Mutating a nanobody against an HxlR-type helix-turn-helix protein

The starting design was a 119-residue nanobody (VHH) set against an HTH hxlR-type domain-containing protein from Actinomycetota, possibly a single domain of it. The structures here were modelled, so every effect on binding is a prediction too, and nothing was measured.

Target sequence: MNEVQRVCSRFHAAIELIGARWTGAILRAVFTGRHRYAQIKAAVPGVSDTMLAQRLRTLEDEGVLERRVLPSTPVQVEYHLTAKGRDLDEAMEAVRAWADKWIPMEGPPDEPAAGHGG

Starting nanobody: QVQLQESGGGLVQAGGSLRLSCAASGYTSSIDDTAWYRQAPGKEREFVAAINRNDVTVYADSVKGRFTISRDNAKNTVYLQMNSLKPEDTAVYYCAAITYKRYDFDVYWGQGTQVTVSS

Backbone model:
């Protein structure tokens, strides 16, 4: 710990990665069980295909996500959290808790997961 | 945009080994994953093994422990080392390149190479 009064370069790099536009929402989608491109996109309203593909590739290259070809016919591809990615769970949960406390709820009540209205 | 050429197939006795090669050309930087599939006469094409750009590998249960997939990025070539071959491994083996697409992925197939395992 190094330079007094300066932001740690490792912390800065981490925040630039997980704080990049769309990245937190994409990670949240995968944390909650969306593993296919279309499922992830559906869970992140407003993200373009270009941006989603770029963020997924970055997260894969950083070792946060792992792209897997499933042993199936036809070809299927999924994105899964690595051990490094799962280690972000506690941090992401802290952000969610902070958001629940400080960011106003927008719009109508949430749709329940599966099975209700649509 | 991506072309694949398989090679290395042939006739081998049970218990023998073969190494298949899948050489890629064209827009090879777009390939995220390379997979091997196989198709025996009268059967559906089935998954054998895959490797992604970060060297994560997946194998079908029927080949795990006997087959090894690997990649040489300098040659844009993916290999399938097949050991302890069985007559049940007889099939046409197809290489597949899985590429990023703006809204999902595309799959490019090679023409296939015959592997015949005699008992």
């Amino acid at each position: 710990m190094n330079e007094v009064q300066r932001v740690c370069s490792r912390f800065h790099a981490a925040i630039e990665l997980i704080g990049a536009r769309w990245t937190g929402a994409i990670l949240r989608a995968v944390f909650t069980g969306r593993h296919r491109y279309a499922q992830i996109k559906a869970a992140v309203p407003g993200v373009s295909d270009t941006m989603l593909a770029q963020r997924l590739r970055t997260l894969e290259d950083e070792g946060v996500l792992e792209r897997r070809v499933l042993p199936s016919t036809p070809v299927q591809v999924e994105y899964h959290l690595t051990a490094k990615g799962r280690d972000l769970d506690e941090a992401m949960e802290a952000v969610r808790a902070w958001a629940d406390k400080w960011i106003p709820m927008e719009g109508p009540p949430d749709e329940p997961a599966a099975g209700h209205g649509g | 945009q991506v072309q694949l050429q398989e090679s290395g197939g042939g006739l081998v006795q049970a218990g023998g080994s073969l190494r298949l090669s899948c050489a890629a050309s064209g827009y090879t930087s777009s390939i995220d994953d390379t997979a091997w599939y196989r198709q025996a006469p009268g059967k559906e094409r089935e998954f054998v093994a895959a490797i992604n750009r970060n060297d994560v590998t997946v194998y079908a249960d029927s080949v795990k422990g006997r087959f090894t997939i690997s990649r040489d990025n300098a040659k844009n070539t993916v290999y399938l080392q097949m050991n302890s071959l069985k007559p049940e491994d007889t099939a046409v083996y197809y290489c597949a390149a899985i590429t990023y697409k703006r809204y999902d992925f595309d799959v490019y197939w090679g023409q296939g190479t015959q592997v015949t395992v005699s008992s």

Numbering runs sequentially along each chain and follows no antibody scheme. The nanobody's framework lay against a target loop, with binder Phe47 and Val58 on target Pro71, while binder Tyr37 and Arg45 hydrogen-bonded to the loop. Binder Ala50, Ile98, Phe105 and Val107 covered a hydrophobic patch formed by target Val69, Val75 and Val77. CDR1 and CDR2 faced a charged area comprising target Arg57, Glu60 and Asp61 on a helix and Glu66 and Arg67 on a strand. CDR3 reached over to the target's own Tyr37.

Each design below was made from the best one so far, which I call the template.

1. The first design had leucine in place of Val58, a CDR2 residue that rested on target Pro71. Computed binding went down, and the starting design remained the template. The variant could not be placed reliably on the target, so I can only infer that the longer side chain fitted poorly against the rigid proline ring.

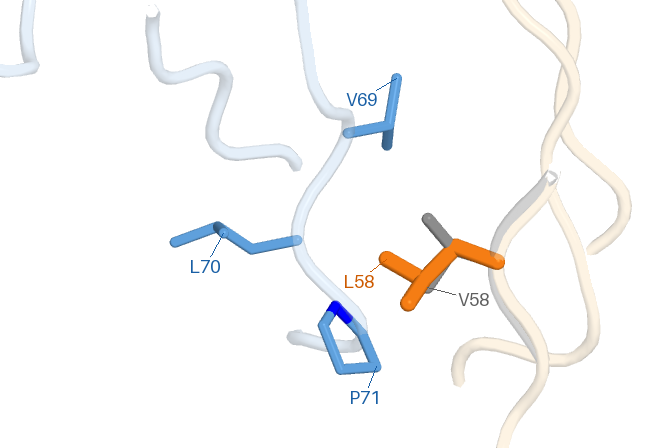
Leucine in place of Val58, overlaid on the template's pose near target Val69, Leu70 and Pro71, with the old side chain gray, the new one orange and target residues blue. Dashes in these pictures mark polar contacts in a single prediction; the text goes by what most predictions agree on, which may be fewer bonds.

2. Leucine went in place of Asp32 in CDR1, where the aspartate had formed a salt bridge with target Arg57 and leaned on target Arg67. This design outperformed the start by a wide margin in silico and became the template. Leu32 itself made no consistent contact, but its surroundings rearranged. Binder Arg53 stopped packing against target Arg57 and gained packing and a salt bridge with target Glu60. Binder Asn54 lost its hydrogen bond to that glutamate, while binder Asp33 came near it and stopped packing on target Arg67, though their salt bridge held. The benefit was probably indirect, perhaps from better charge pairing along the helix.

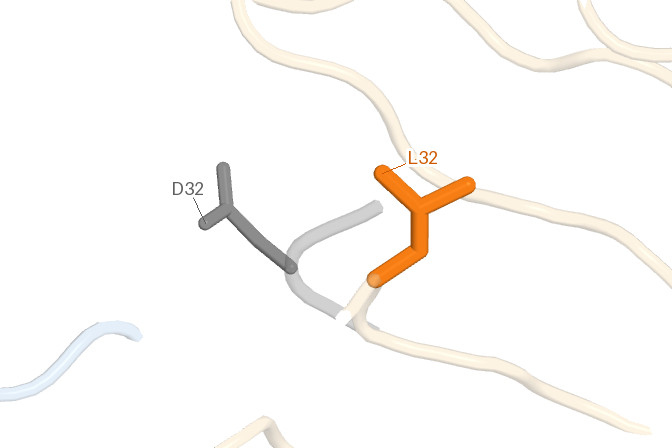
Leucine in place of Asp32, with the earlier binder overlaid on this design's pose and no target residue near enough to draw.

3. With Leu32 carried forward, the next mutation was asparagine in place of Asp33. This CDR1 aspartate paired with target Arg67 while sitting near the like charge of target Glu60. The mutation was computed to be strongly unfavorable and was dropped. No dependable pose emerged. An amide removes both the repulsion and the salt bridge, and the salt bridge apparently mattered more.

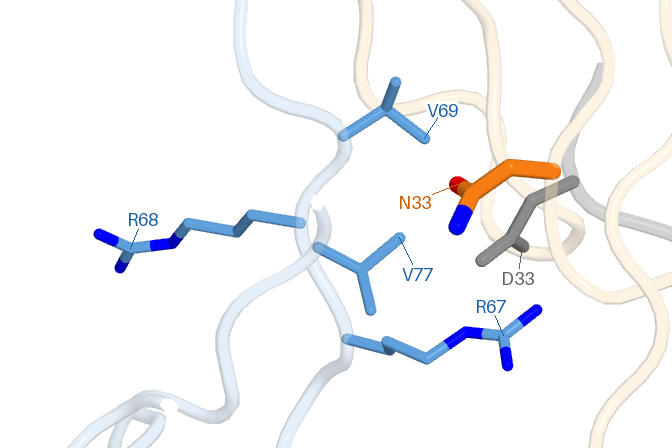
Asparagine in place of Asp33, overlaid on the template's pose beside target Arg67, Arg68, Val69 and Val77.

4. Methionine was tried in place of Tyr103, a CDR3 residue that lay against target Tyr37 and Asp49. The design underperformed in silico, leaving the template unchanged. Met103 touched only the aspartate. Elsewhere, binder Ile98 lost its backbone hydrogen bond to target Arg67, and binder Arg53 came close to that same positive residue. Losing the contact with target Tyr37 may have loosened the seating of CDR3.

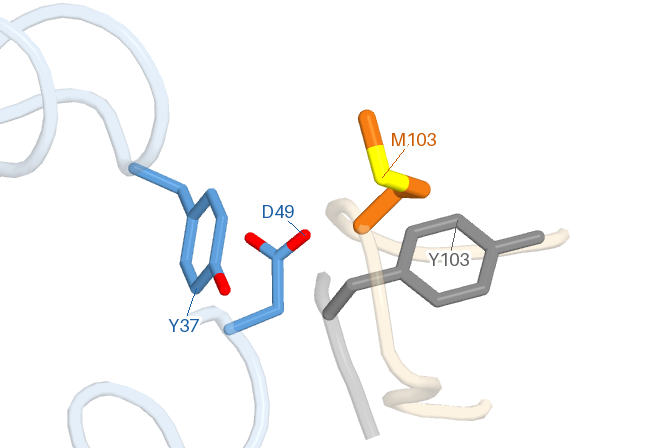
Methionine in place of Tyr103, with target Tyr37 and Asp49.

5. This design carried leucine in place of Ile98 in CDR3. The isoleucine had covered target Val69, Val75 and Val77 and made a backbone hydrogen bond to target Arg67. Computed binding went down sharply, so isoleucine stayed. Leu98 kept only the Val75 contact, binder Thr99 also lost its backbone bond to target Arg67, and binder Asp104 came off target Tyr37. Since the two side chains are isomers, shape was the likely issue: isoleucine branches nearer the backbone, which may have suited both the valine patch and an extended chain.

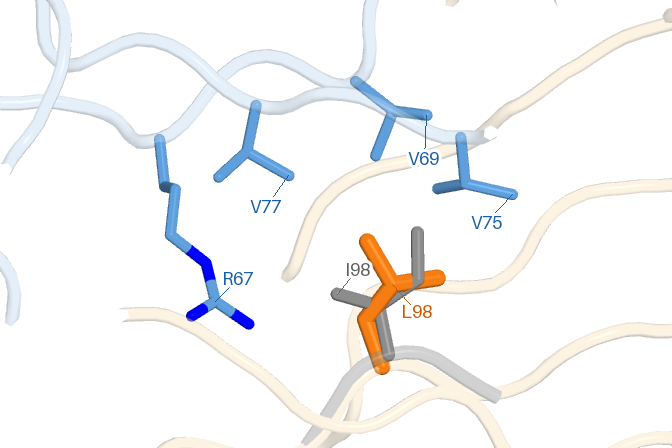
Leucine in place of Ile98, among target Arg67, Val69, Val75 and Val77.

6. Next came phenylalanine in place of Arg102, a CDR3 residue that hydrogen-bonded to target Thr50. It underperformed the template badly in silico and was set aside. Phe102 made a backbone hydrogen bond to target Tyr37, but the pose shifted. Binder Ile98 and Thr99 lost their backbone bonds to target Arg67, and binder Tyr100 left target Arg57. A rigid, nonpolar ring was probably a poor substitute for a flexible hydrogen-bond donor beside this polar stretch of helix.

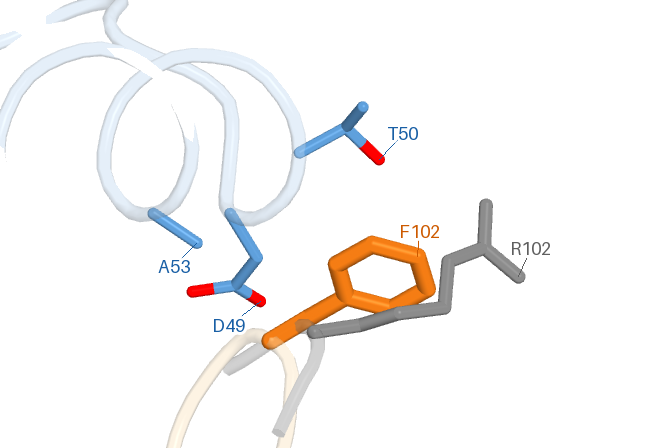
Phenylalanine in place of Arg102, near target Asp49, Thr50 and Ala53.

7. Tyrosine was put in place of Ala50, the CDR2 residue whose methyl group met target Val69. The change was computed to be highly unfavorable, and the template stood. There was no trustworthy pose to inspect, but a large ring plausibly had no room where alanine already reached the target strand.

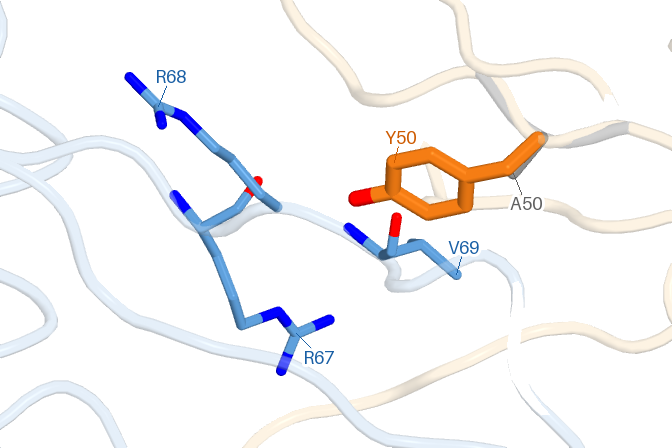
Tyrosine in place of Ala50, overlaid on the template's pose by target Arg67, Arg68 and Val69.

8. Glutamate in place of Asp33 returned to the CDR1 residue that bridged to target Arg67 near target Glu60. Computed binding went far down, and aspartate was retained. The variant's placement was uncertain. Because glutamate keeps the charge and adds a methylene, the result suggested that the reach of the acid mattered as well.

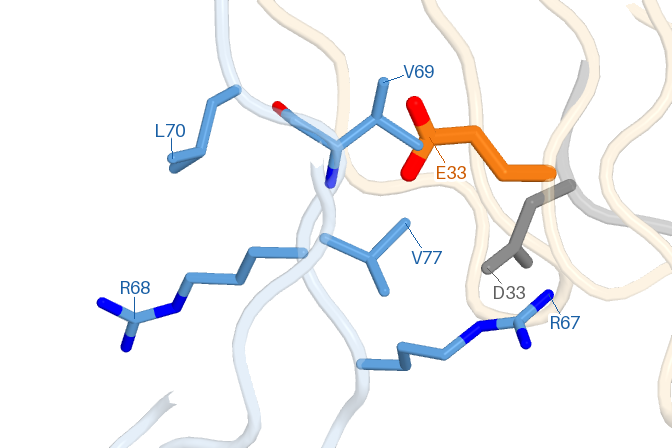
Glutamate in place of Asp33, overlaid on the template's pose with target Arg67 through Leu70 and Val77.

9. In CDR3, serine went in place of Asp104, which had rested against target Tyr37. This design underperformed heavily in silico and was not kept. It gave no convincing arrangement on the target. The aspartate may have helped shape the loop, though its packing contact alone did not explain so large an effect.

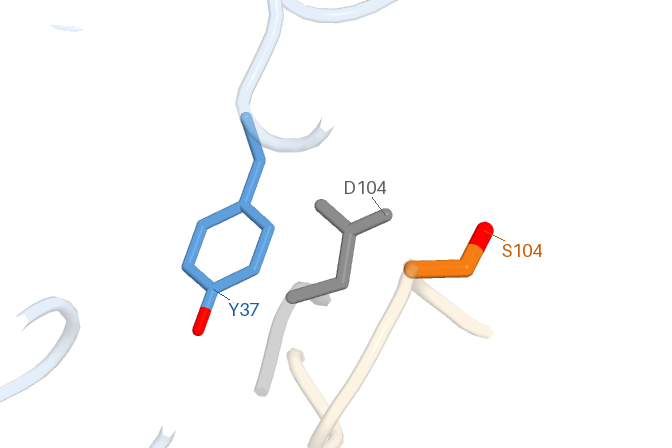
Serine in place of Asp104, next to target Tyr37.

10. Phenylalanine in place of Tyr103 removed the hydroxyl from the CDR3 ring that touched target Tyr37 and Asp49. Computed binding was essentially unchanged, and the template kept its tyrosine. Phe103 held on to both partners and added a backbone hydrogen bond to target Tyr37, so the hydroxyl appeared dispensable.

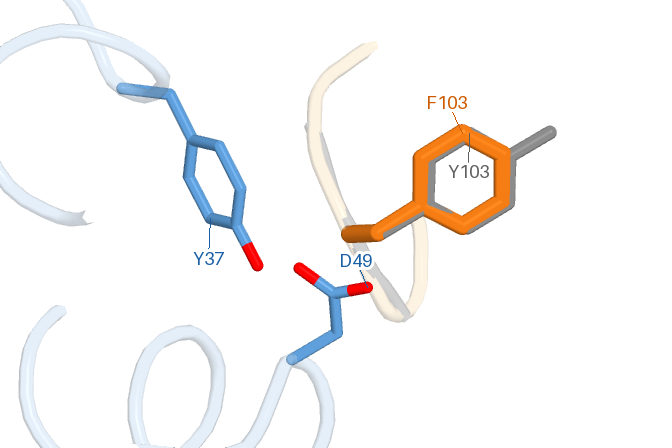
Phenylalanine in place of Tyr103, alongside target Tyr37 and Asp49.

11. Histidine was tried in place of Arg53, the CDR2 residue that lay on target Glu60 and formed salt bridges with it and target Asp61. The mutation was computed to be very unfavorable and was discarded. No reliable pose was found. Histidine is shorter and mostly uncharged at neutral pH, so it probably could not engage the acidic pair as arginine had.

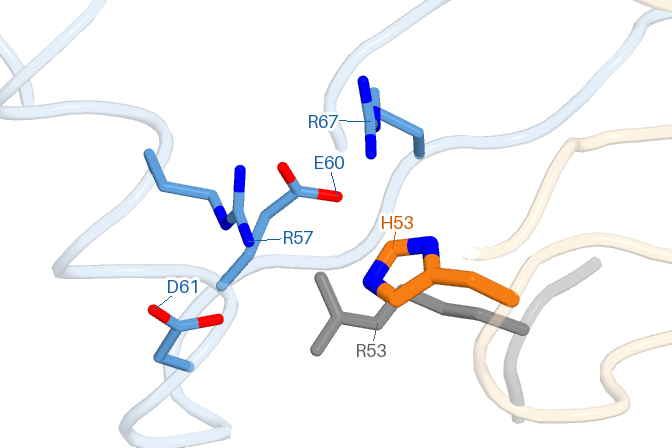
Histidine in place of Arg53, with target Arg57, Glu60, Asp61 and Arg67.

12. Methionine in place of Ala50 revisited the CDR2 contact with target Val69. Computed binding went down steeply, and alanine stayed. The complex could not be modelled with confidence. A flexible hydrophobic chain had now fared as poorly as an aromatic ring, which pointed to a size limit at this position.

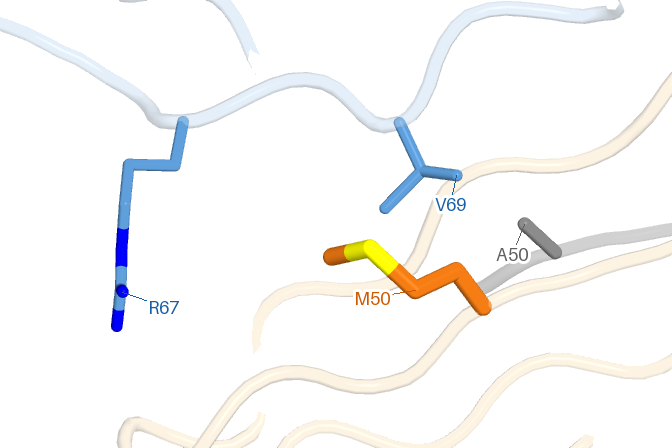
Methionine in place of Ala50, beside target Arg67 and Val69.

13. Another CDR2 design had tyrosine in place of Asn54, which only grazed target Glu66. It greatly underperformed the template in silico and went no further. With no settled pose and so little contact to lose, the cause was unclear. Asparagine often supports tight turns, so a disturbed CDR2 conformation was one possibility.

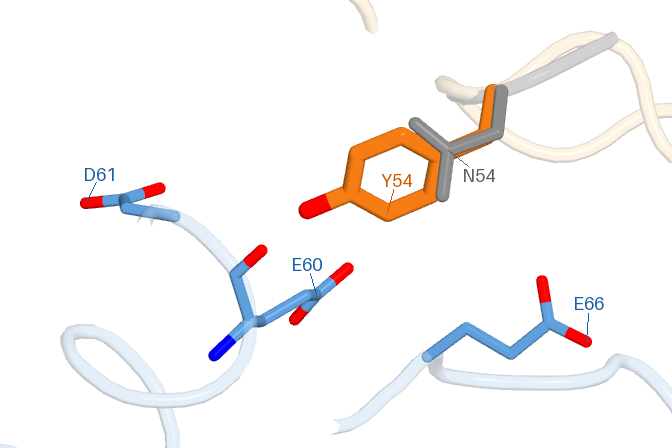
Tyrosine in place of Asn54, overlaid on the template's pose near target Glu60, Asp61 and Glu66.

14. Arginine went in place of Tyr100 in CDR3. In the template, this tyrosine nestled against target Arg57, Glu60 and Arg67 and hydrogen-bonded to the glutamate. The mutation was computed to be strongly unfavorable, so the template was unchanged. The variant had no dependable pose. Although arginine could in principle pair with the glutamate, it would probably be repelled by the neighboring target arginines.

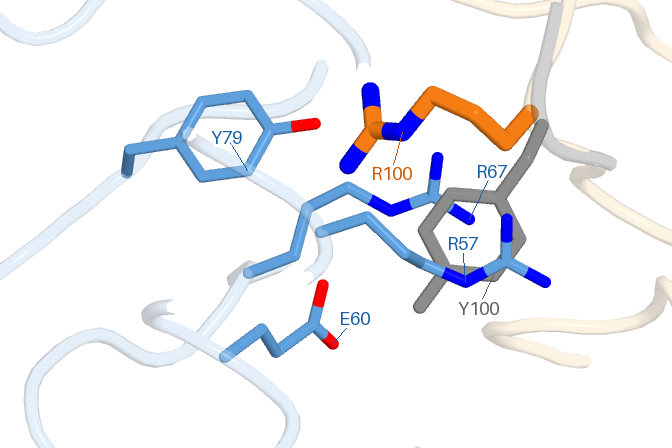
Arginine in place of Tyr100, overlaid on the template's pose among target Arg57, Glu60, Arg67 and Tyr79.

15. Methionine in place of Tyr100 altered the same contact with target Arg57, Glu60 and Arg67. Computed binding again went down a long way, and tyrosine remained. The placement was too uncertain to read contacts from. As methionine is neutral, repulsion could not be the whole story at this position, and the flat ring, its hydroxyl or both seemed to be needed.

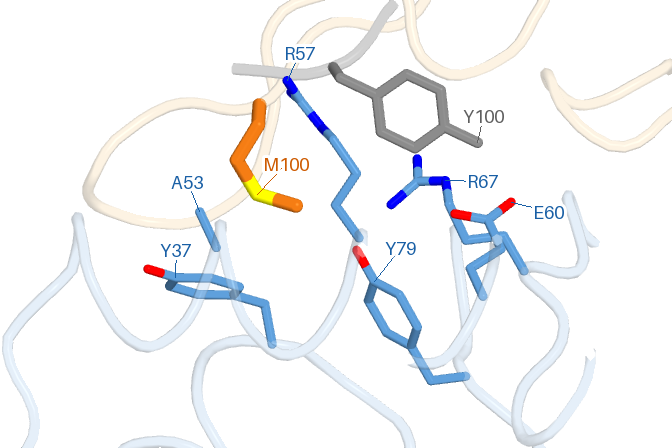
Methionine in place of Tyr100, with target Tyr37, Ala53, Arg57, Glu60, Arg67 and Tyr79.

16. Glutamine was put in place of Asp33, the CDR1 salt-bridge partner of target Arg67. In silico it underperformed by a large margin and was rejected. It too lacked a credible pose. Glutamine changes both charge and length, and together with asparagine and glutamate it suggested a specific need for a short acid.

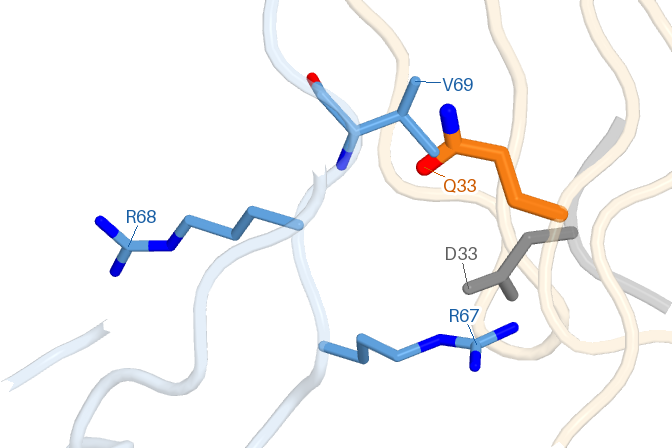
Glutamine in place of Asp33, overlaid on the template's pose next to target Arg67, Arg68 and Val69.

17. Aspartate went in place of Tyr103, the CDR3 ring lying on target Tyr37 and Asp49. Computed binding went up, and this design became the template. Asp103 touched both residues, and binder Arg102 gained a backbone hydrogen bond to target Tyr37. The like charge of target Asp49 was close by, so simple charge pairing did not explain the gain, and the loop may instead have seated better. Aspartate and phenylalanine both kept the target Tyr37 contact that methionine had lost, hinting that it counted for more than aromaticity.

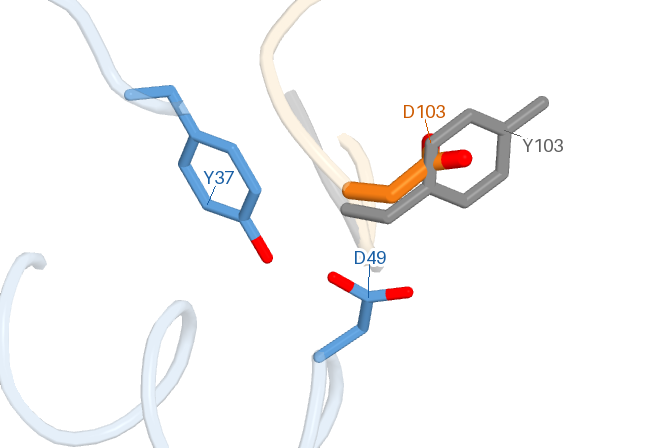
Aspartate in place of Tyr103, near target Tyr37 and Asp49.

18. On the template now carrying Leu32 and Asp103, phenylalanine was tried in place of Tyr100. The tyrosine still lay against target Arg57, Glu60 and Arg67, with its hydrogen bond to the glutamate. The design underperformed in silico and was not adopted. Phe100 touched only target Arg57, suggesting that the hydroxyl had anchored the ring among its other partners.

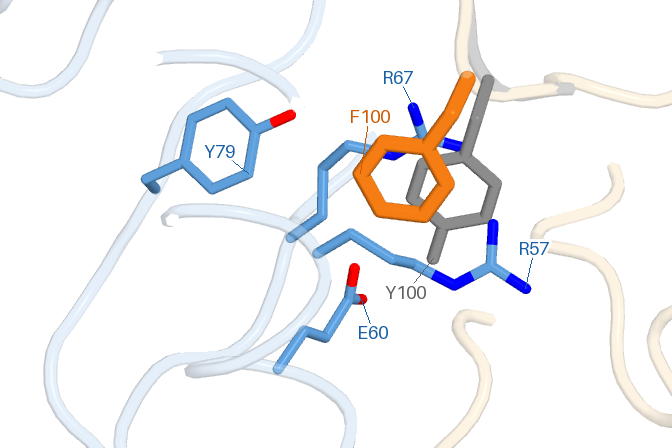
Phenylalanine in place of Tyr100, among target Arg57, Glu60, Arg67 and Tyr79.

The best overall was design 17, with leucine in place of Asp32 and aspartate in place of Tyr103. It far outperformed the starting nanobody in silico, although confidence in its predicted interface was only moderate.

Final nanobody: QVQLQESGGGLVQAGGSLRLSCAASGYTSSILDTAWYRQAPGKEREFVAAINRNDVTVYADSVKGRFTISRDNAKNTVYLQMNSLKPEDTAVYYCAAITYKRDDFDVYWGQGTQVTVSS

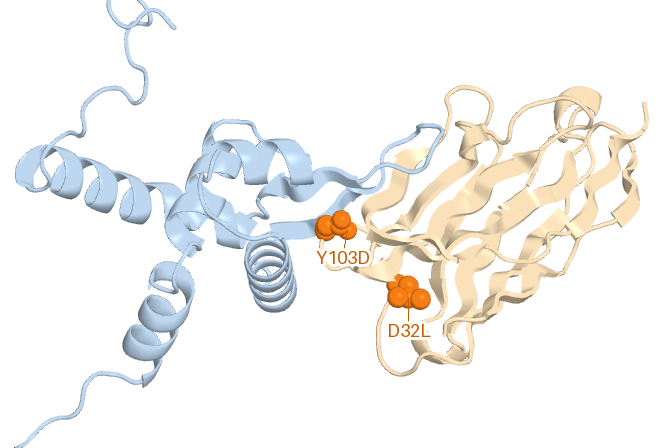
The whole final complex, with the target pale blue, the binder pale orange, and the side chains of binder Leu32 and Asp103 as orange spheres.

For a binder to this target, the predictions favored a close match to the charged helix and strand. That meant a short acid at binder position 33 for target Arg67, arginine at 53 for target Glu60 and Asp61, and tyrosine at 100, with its ring against the target arginines and a hydrogen bond to target Glu60. On the hydrophobic side, they favored compact binder residues: alanine at 50 on target Val69, valine at 58 on target Pro71, and isoleucine at 98 on the valine patch, with the backbone bonds from binder 98 and 99 to target Arg67 intact. The framework contacts and binder Phe105 and Val107 persisted but were never mutated.

Toward the edges, the predictions favored leucine over aspartate at binder position 32, arginine over phenylalanine at 102, and aspartates at 103 and 104 against target Tyr37. They argued against adding bulk at binder positions 50, 54 and 58, removing the charge at 33, 53 or 104, and assuming that a conservative swap at 33, 98 or 100 would be harmless.